# Tuning a nanobody against a Sulfolobaceae Rieske domain-containing protein

Target sequence, possibly one domain of the full protein: MLTFTQINGYPVMVYNKDGINYYWLAGCPHKKRPLNDAKVYDDKIECPFHHAVFSLISGELLTPPKSKTPCINCKLVRIIVSNDKISFEGEPFIPQLPDKKS

Starting nanobody (VHH): EVQLLESGGGEVQPGGSLRLSCAASGFTLSNYIMSWYRQAPGKQREWVSEIVASYLILYAESVKGRFTISRDNAKNTLYLQMSSLRAEDTAVYYCAKITYSKPPKVNFHWGQGTLVTVKP

The two are predicted to dock like this:
Amino acid sequence: MLTFTQINGYPVMVYNKDGINYYWLAGCPHKKRPLNDAKVYDDKIECPFHHAVFSLISGELLTPPKSKTPCINCKLVRIIVSNDKISFEGEPFIPQLPDKKS
Amino acid sequence: EVQLLESGGGEVQPGGSLRLSCAASGFTLSNYIMSWYRQAPGKQREWVSEIVASYLILYAESVKGRFTISRDNAKNTLYLQMSSLRAEDTAVYYCAKITYSKPPKVNFHWGQGTLVTVKP
């Protein structure tokens, strides 16, 4: 089950699998698009823009995006909680829709 | 040494309320993801609720609106306020400290549990 929320202005997705919660930035690292409308199946999330597929367990890229633009260091950004503060494993960003015909 | 000690379980009538406590020692509770789990007789342990620092509180759908997770940082104690209890809430309730090592590994430190019995 995948739930979307917000922490400190960042969109966060929480994947619950067998009672374990996995916390990810709700953005595709390929072109920094939002994942709130993505397909979710078999512990995977598929970006709706270029169809990159990531594991919701490990954050690793499973299927590369269907695009001429490469996805460098392509994995989901992990949310880390320490000392009552949020930090990231990976480069955080604020996802944006393509406003002007990407 | 990390220890989690649950208390507050007992017998209650349907529709009743209980407050569970989990006293933590050996670590600062607010620095970690903390959860409640439960295990009914003959069933697998299931997730109930989770608190992520000061940012996020999550509930399993079966308890949403009836249970409230909270903490008292001065007492280093986690709570589960349970209300509108039903027979299906009968279980041993466990407090858990959760740490994430290198993905995808998730590590639990469990308490010993406290029994909640909702009489039919």

The site was mostly strands and their adjoining loops. Target Y23 contacted several CDR1 and CDR2 side chains, and the same two CDRs reached the target's N83–D84 loop. CDR3 lay against target I20, Y22, I57, S58 and R78, while the framework covered target G19.

All structures and binding effects here were computed rather than measured, and may be mistaken. Numbering is sequential along each chain, not an antibody scheme, and residues belong to the binder unless marked as the target's. Each variant was built on the best design so far, called the reference.

## 1. E50Q/P103K

E50 hydrogen-bonded to target N21 and Y23, and P103 rested against target R78. In predicted binding, this pair was probably indistinguishable from the reference, so it was not kept.

Q50 preserved those hydrogen bonds, suggesting that they did not require a negative charge. K103 found no lasting partner.

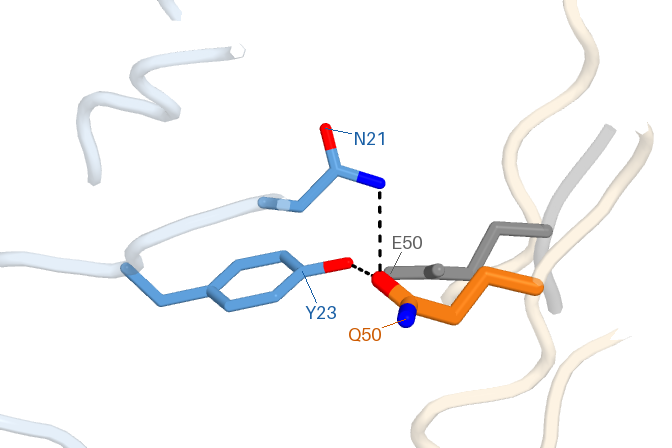
E50Q beside target N21 and Y23, with the old side chain in gray, the new one in orange and target residues in blue. Only one of the repeated predictions is pictured each time, with dashes for its possible hydrogen bonds; a bond that most other predictions lack is treated as absent in the text.

## 2. Y100A

Y100 hydrogen-bonded to the backbone of target N21. Set against the reference, the alanine variant had inferior predicted binding.

It could not be placed reliably on the target. Alanine has neither a polar group nor a ring, so losing the bond, the bulk or both probably mattered.

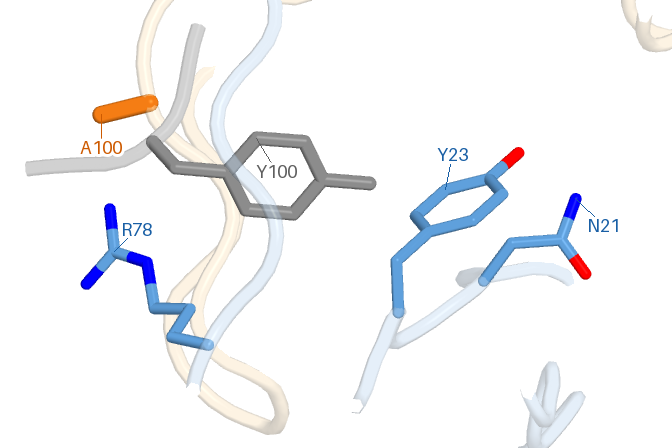
Y100A laid onto the reference pose, near target N21, Y23 and R78.

## 3. L56A/P104T

L56 lay against target T5, I7 and Y23, and P104 against target I57 and S58. What these edits did, basically, was reduce predicted binding.

No dependable pose emerged. Shortening the leucine and replacing the rigid proline could each have cost packing, and their effects could not be separated.

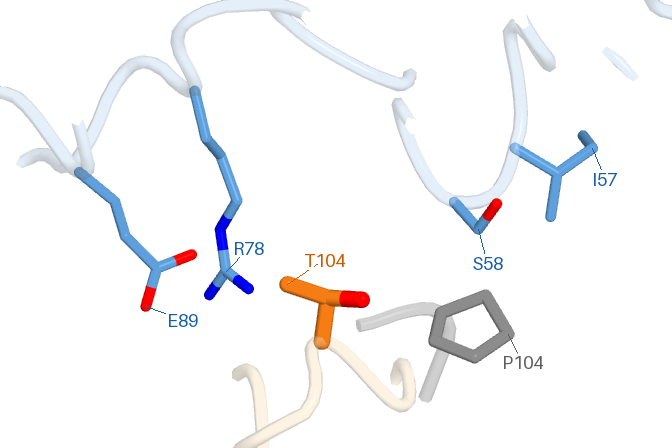
P104T laid onto the reference pose, near target I57, S58 and R78.

## 4. N31I/S101A

N31 touched target N83, while S101 only grazed target R78. The pair was predicted to be a wash, and the reference stayed.

I31 packed against target N83 and D84 and formed backbone-to-backbone hydrogen bonds with them. However, I33 lost its packing and R71 lost its salt bridge to target D84, so gains and losses may have cancelled.

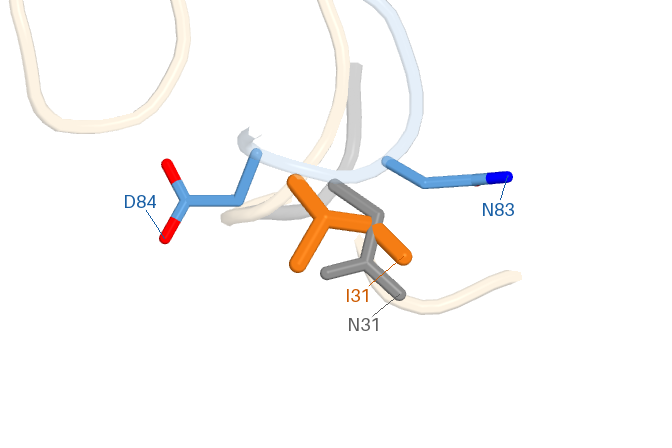
N31I beside target N83 and D84, with the old binder laid onto the new pose.

## 5. P104I

P104, in CDR3, sat on target I57 and S58. Binding-wise, the isoleucine variant was predicted to be severely impaired.

Its placement was uncertain. Since isoleucine is also nonpolar, the position probably depended on proline's compact shape or its restraint of the backbone.

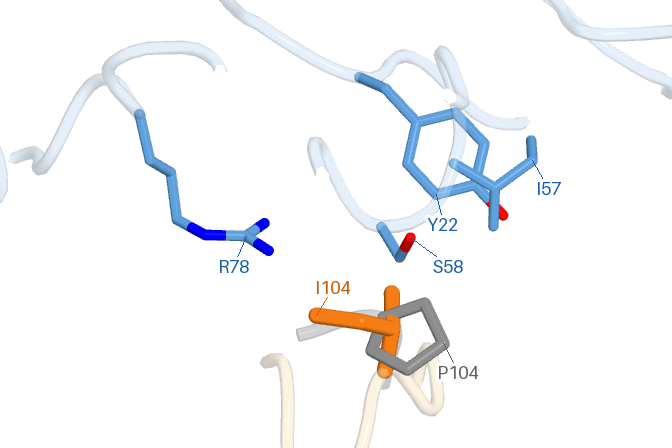
P104I with target Y22, I57, S58 and R78.

## 6. L56D

L56, in CDR2, covered the patch formed by target T5, I7 and Y23. The L56D form was expected to grip the target far less tightly.

There was no trustworthy pose to inspect. Burying a carboxylate on a largely nonpolar patch means stripping away its water with little in return, a likely source of the penalty.

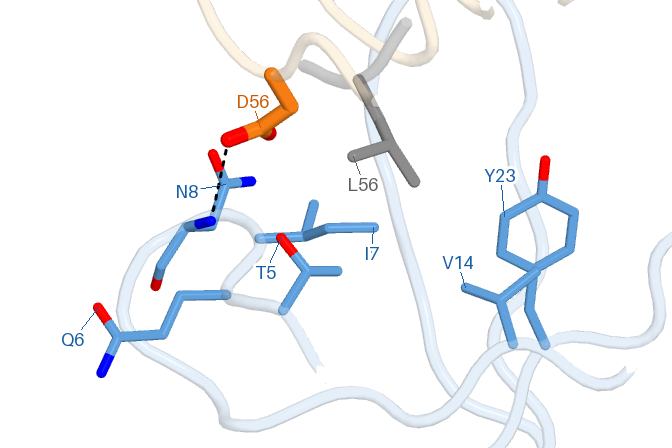
L56D among target T5, I7, V14 and Y23.

## 7. V52M/L58N

V52 and L58 both leaned on target Y23. The prediction flagged this pair as probably much looser than the reference.

The binding geometry remained unresolved. Methionine may have crowded the tyrosine ring, or asparagine may have removed its nonpolar cover.

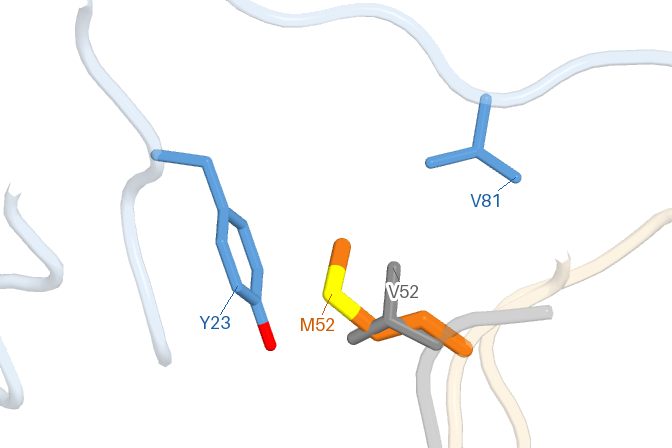
V52M laid onto the reference pose, near target Y23 and V81.

## 8. Y55L/Y100H

Y55 contacted target I7, N8, K85 and I86, and Y100 bonded to the backbone of target N21. Compared with the reference, this variant's computed binding was far superior, and it became the new reference.

H100 kept the bond to target N21 and added one from its own backbone to target R78. L55 made only glancing contact, but V52 and A53 now reached target I86. A smaller residue at 55 may have let CDR2 settle closer, and histidine may have fitted CDR3 better, though neither edit was tested alone.

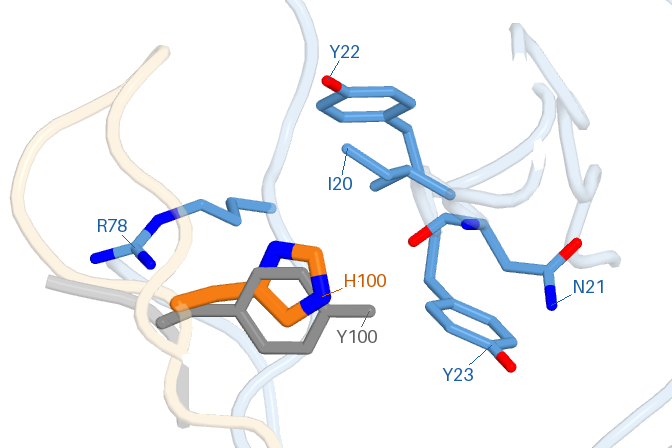
Y100H with target I20, N21, Y22, Y23 and R78.

## 9. A53K

A53 nestled against target D84, K85 and I86. In essence, lysine here cut predicted binding sharply.

K53 lay along target S82, N83 and D84 without forming a salt bridge. S30 and N31 lost their hydrogen bonds to that loop's backbone, suggesting that the long side chain disturbed CDR1's fit.

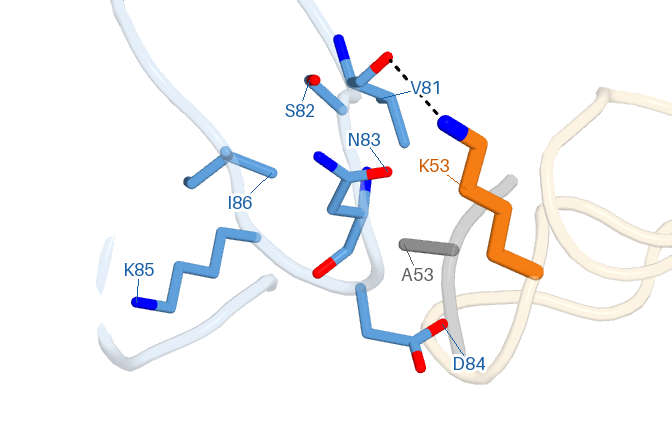
A53K beside the target stretch from V81 to I86.

## 10. E50R/P103M

E50 bonded to target N21 and Y23, and P103 now touched target S58 as well as R78. The pair was likely a major setback for modelled binding.

No reliable pose was obtained. Glutamine had preserved the bonds at 50, but arginine is longer and positive, and its side chain cannot accept hydrogen bonds. That was a plausible cause, although M103 may have contributed.

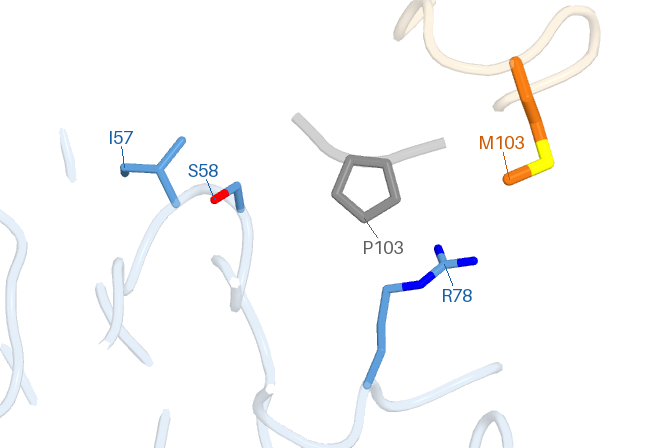
P103M laid onto the reference pose, near target I57, S58 and R78.

## 11. L58Y/P103Y

L58 met target Y23, while P103 met target S58 and R78. As for binding, this variant was computed to be heavily impaired.

Its contacts could not be assigned with confidence. Either aromatic ring might have been too bulky for the space it inherited.

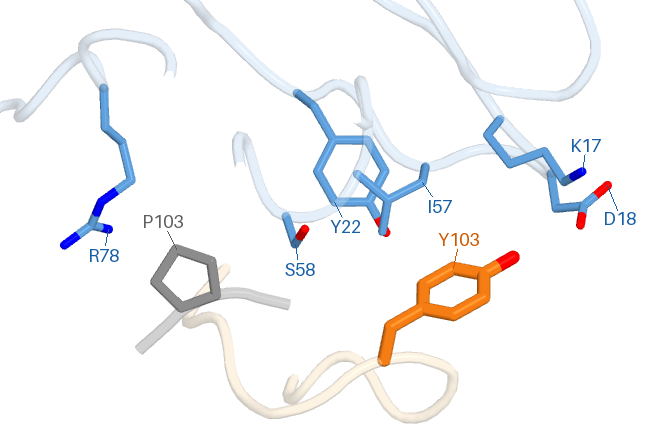
P103Y laid onto the reference pose, near target Y22, I57, S58 and R78.

## 12. H100Y/P103L

H100 hydrogen-bonded to target N21 and R78, and P103 rested on target S58 and R78. This form was predicted to hold the target much less tightly.

The restored tyrosine still bonded to target N21 and packed against target N21 and Y23. But neither it nor S101 bonded to target R78, which L103 only brushed. A weakened hold on that arginine was a likely cause, with either edit potentially responsible.

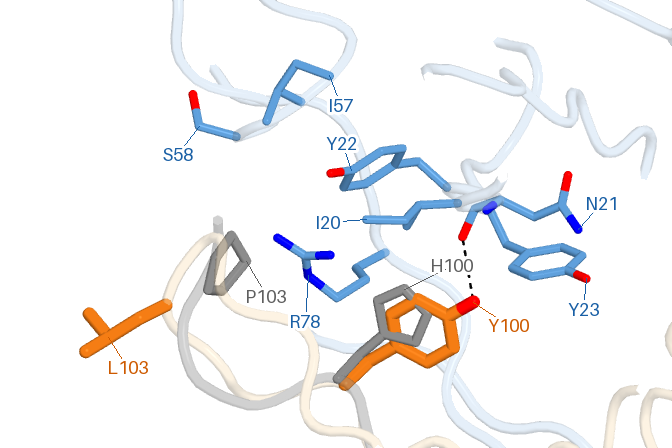
H100Y/P103L with target N21, Y23, S58 and R78.

## 13. A53S

A53 sat against target D84, K85 and I86. Serine was flagged as probably tighter in predicted binding, and it joined Y55L/Y100H in the reference.

S53 itself packed only against target I86, and I33 lost target V81. The gains came nearby: S30 formed a backbone bond with target N83, V52 reached target V81, and S54 added a hydrogen bond to target D84. A small polar residue seemed to help its neighbours seat themselves.

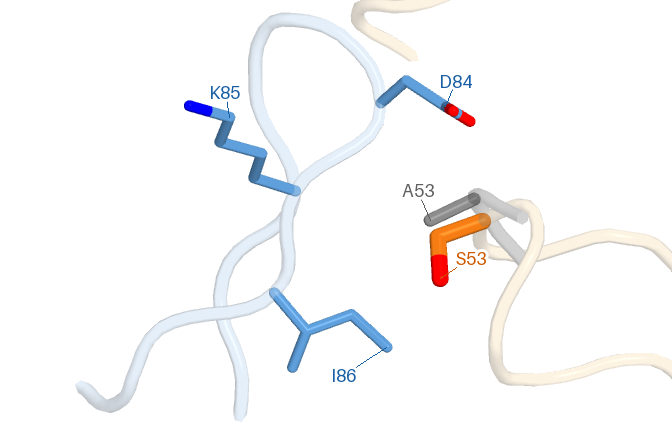
A53S with target D84, K85 and I86.

## 14. N31L/S101D

N31 bonded to the backbone of target N83, and the backbone of S101 bonded to target R78. Against the reference, modelled binding was far inferior.

L31 touched target N83 without a hydrogen bond, and S30 lost part of its hold on that loop. D101 kept the backbone bond but gained no salt bridge to target R78. The CDR1 losses may explain the drop, although isoleucine at 31 had been tolerated in an earlier background and the aspartate could share the blame.

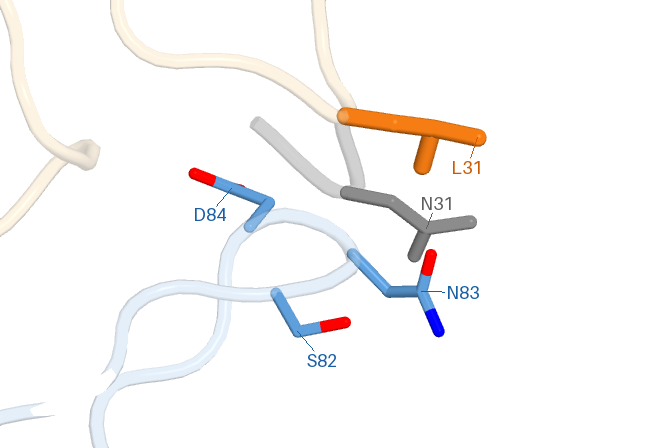
N31L with target S82, N83 and D84.

## 15. L55T

L55 only skimmed target I7 and N8. Put simply, threonine lowered predicted binding.

T55 made similarly faint contact, with target I7 and I86, while V52 lost target V81. The effect may have been indirect, since position 55's own contacts did not explain it.

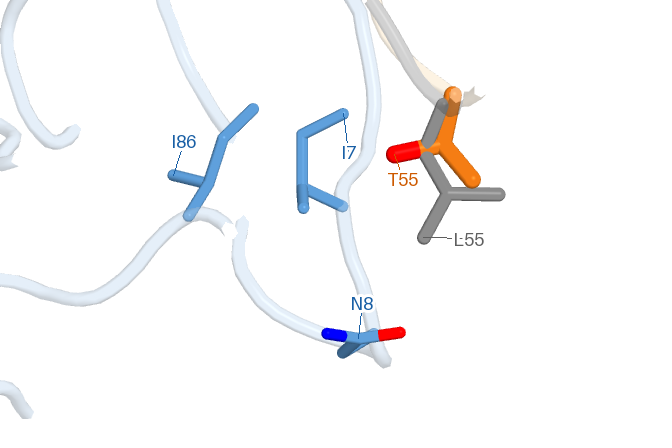
L55T with target I7, N8 and I86.

## 16. I33T/H100G

I33 pressed against target Y23, and H100 linked target N21 and R78. These edits were predicted to be a large setback.

T33 merely grazed target V81, G100 had no stable contact, and S30 lost its backbone bonds to target N83 and D84. New contacts from P103 to target Y22 and R78 apparently could not compensate. Lost packing and glycine's flexibility were both plausible causes.

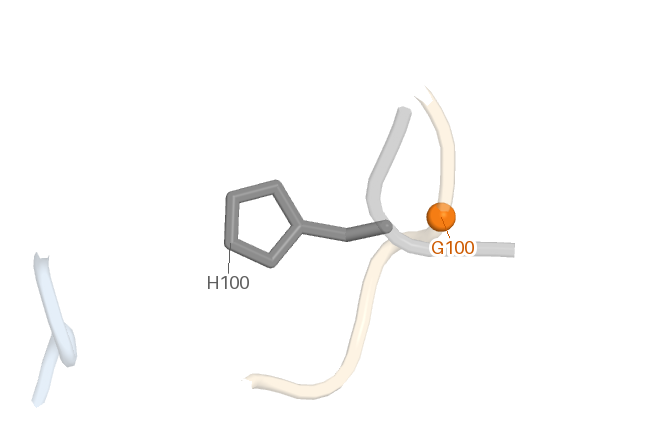
H100G with the old binder laid onto the new pose and no target residue close enough to draw.

## 17. F108P

F108, late in CDR3, rested on target I20. In binding terms, the proline variant was predicted to be impaired.

P108 scarcely reached target I20, and H100 lost its backbone bond to target R78. Besides removing a broad nonpolar surface, proline may have altered the shape of CDR3.

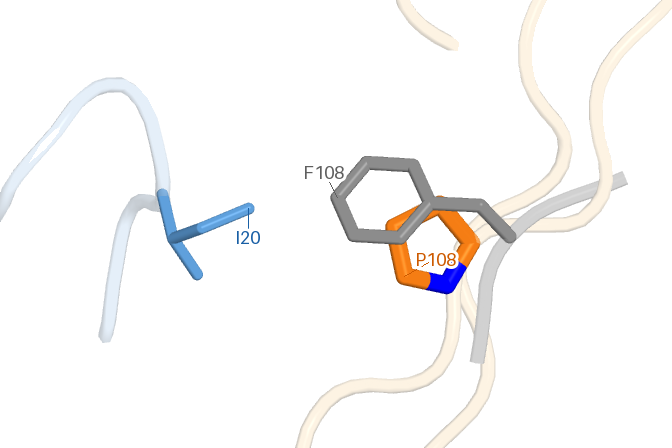
F108P beside target I20.

## 18. S53Y/S101N

S53 touched target I86, and S101 bonded through its backbone to target R78. This form was expected to grip less tightly than the reference.

The pose shifted. Y53 spread over target V81 through D84 and bonded to the backbone of target N83, while S30 lost its bonds to that loop and N101 left target R78. As with lysine, bulk at 53 may have displaced CDR1, though this pair did not isolate it.

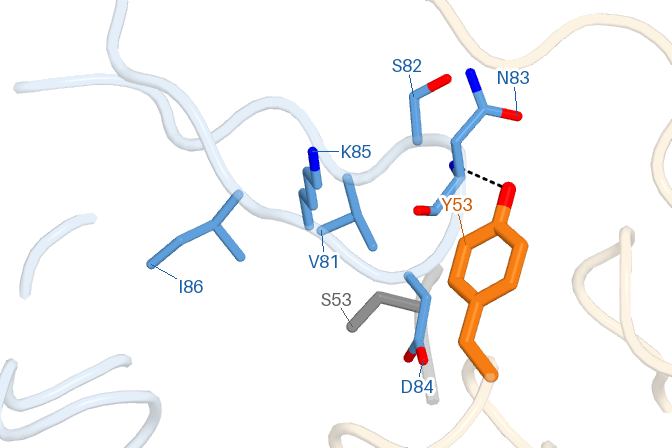
S53Y beside the target stretch from V81 to I86.

## The best design and what the predictions favored

The overall best carried A53S/Y55L/Y100H: EVQLLESGGGEVQPGGSLRLSCAASGFTLSNYIMSWYRQAPGKQREWVSEIVSSLLILYAESVKGRFTISRDNAKNTLYLQMSSLRAEDTAVYYCAKITHSKPPKVNFHWGQGTLVTVKP

Its predicted binding was far better than the starting design's, and its interface was modelled with confidence.

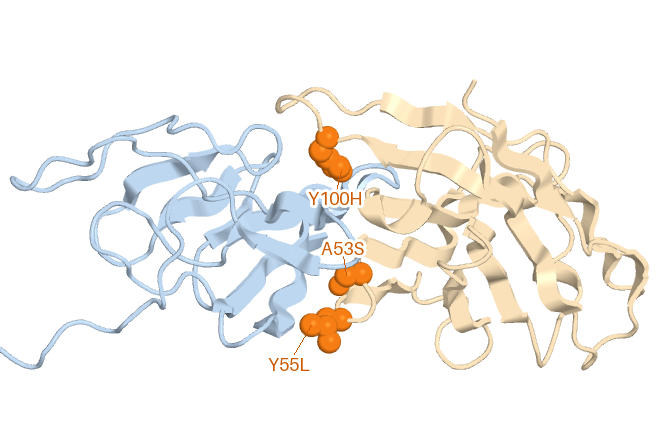
The final complex, with the target in pale blue, the binder in pale orange and the side chains changed from the start as orange spheres.

Around target Y23, I7, V81 and I86, the predictions favored aliphatic side chains: I33, V52, L56 and L58. Position 50 suited a hydrogen-bonding partner for target N21 and Y23, either glutamate or, apparently, glutamine. Leucine was preferred to threonine at 55 despite little direct contact.

At the target's N83–D84 loop, they favored a small residue at 53, with serine the best tried, alongside hydrogen bonds from S30, N31 and S54 and the R71 salt bridge. Framework Y37 and W47 covered target G19 but were never varied.

In CDR3, the favored arrangement had histidine at 100 bonding to target N21, the backbones of 100 and 101 holding target R78, proline at 104 on target I57 and S58, and nonpolar V106 and F108 on target I20. Proline was the safest choice at 103, though lysine was tolerated in one pair.

The predictions argued against aspartate at 56, bulk at 53, very small residues at 100, replacing P104 and putting proline at 108. They also gave no support to adding a charge simply because target D84 or R78 lay nearby.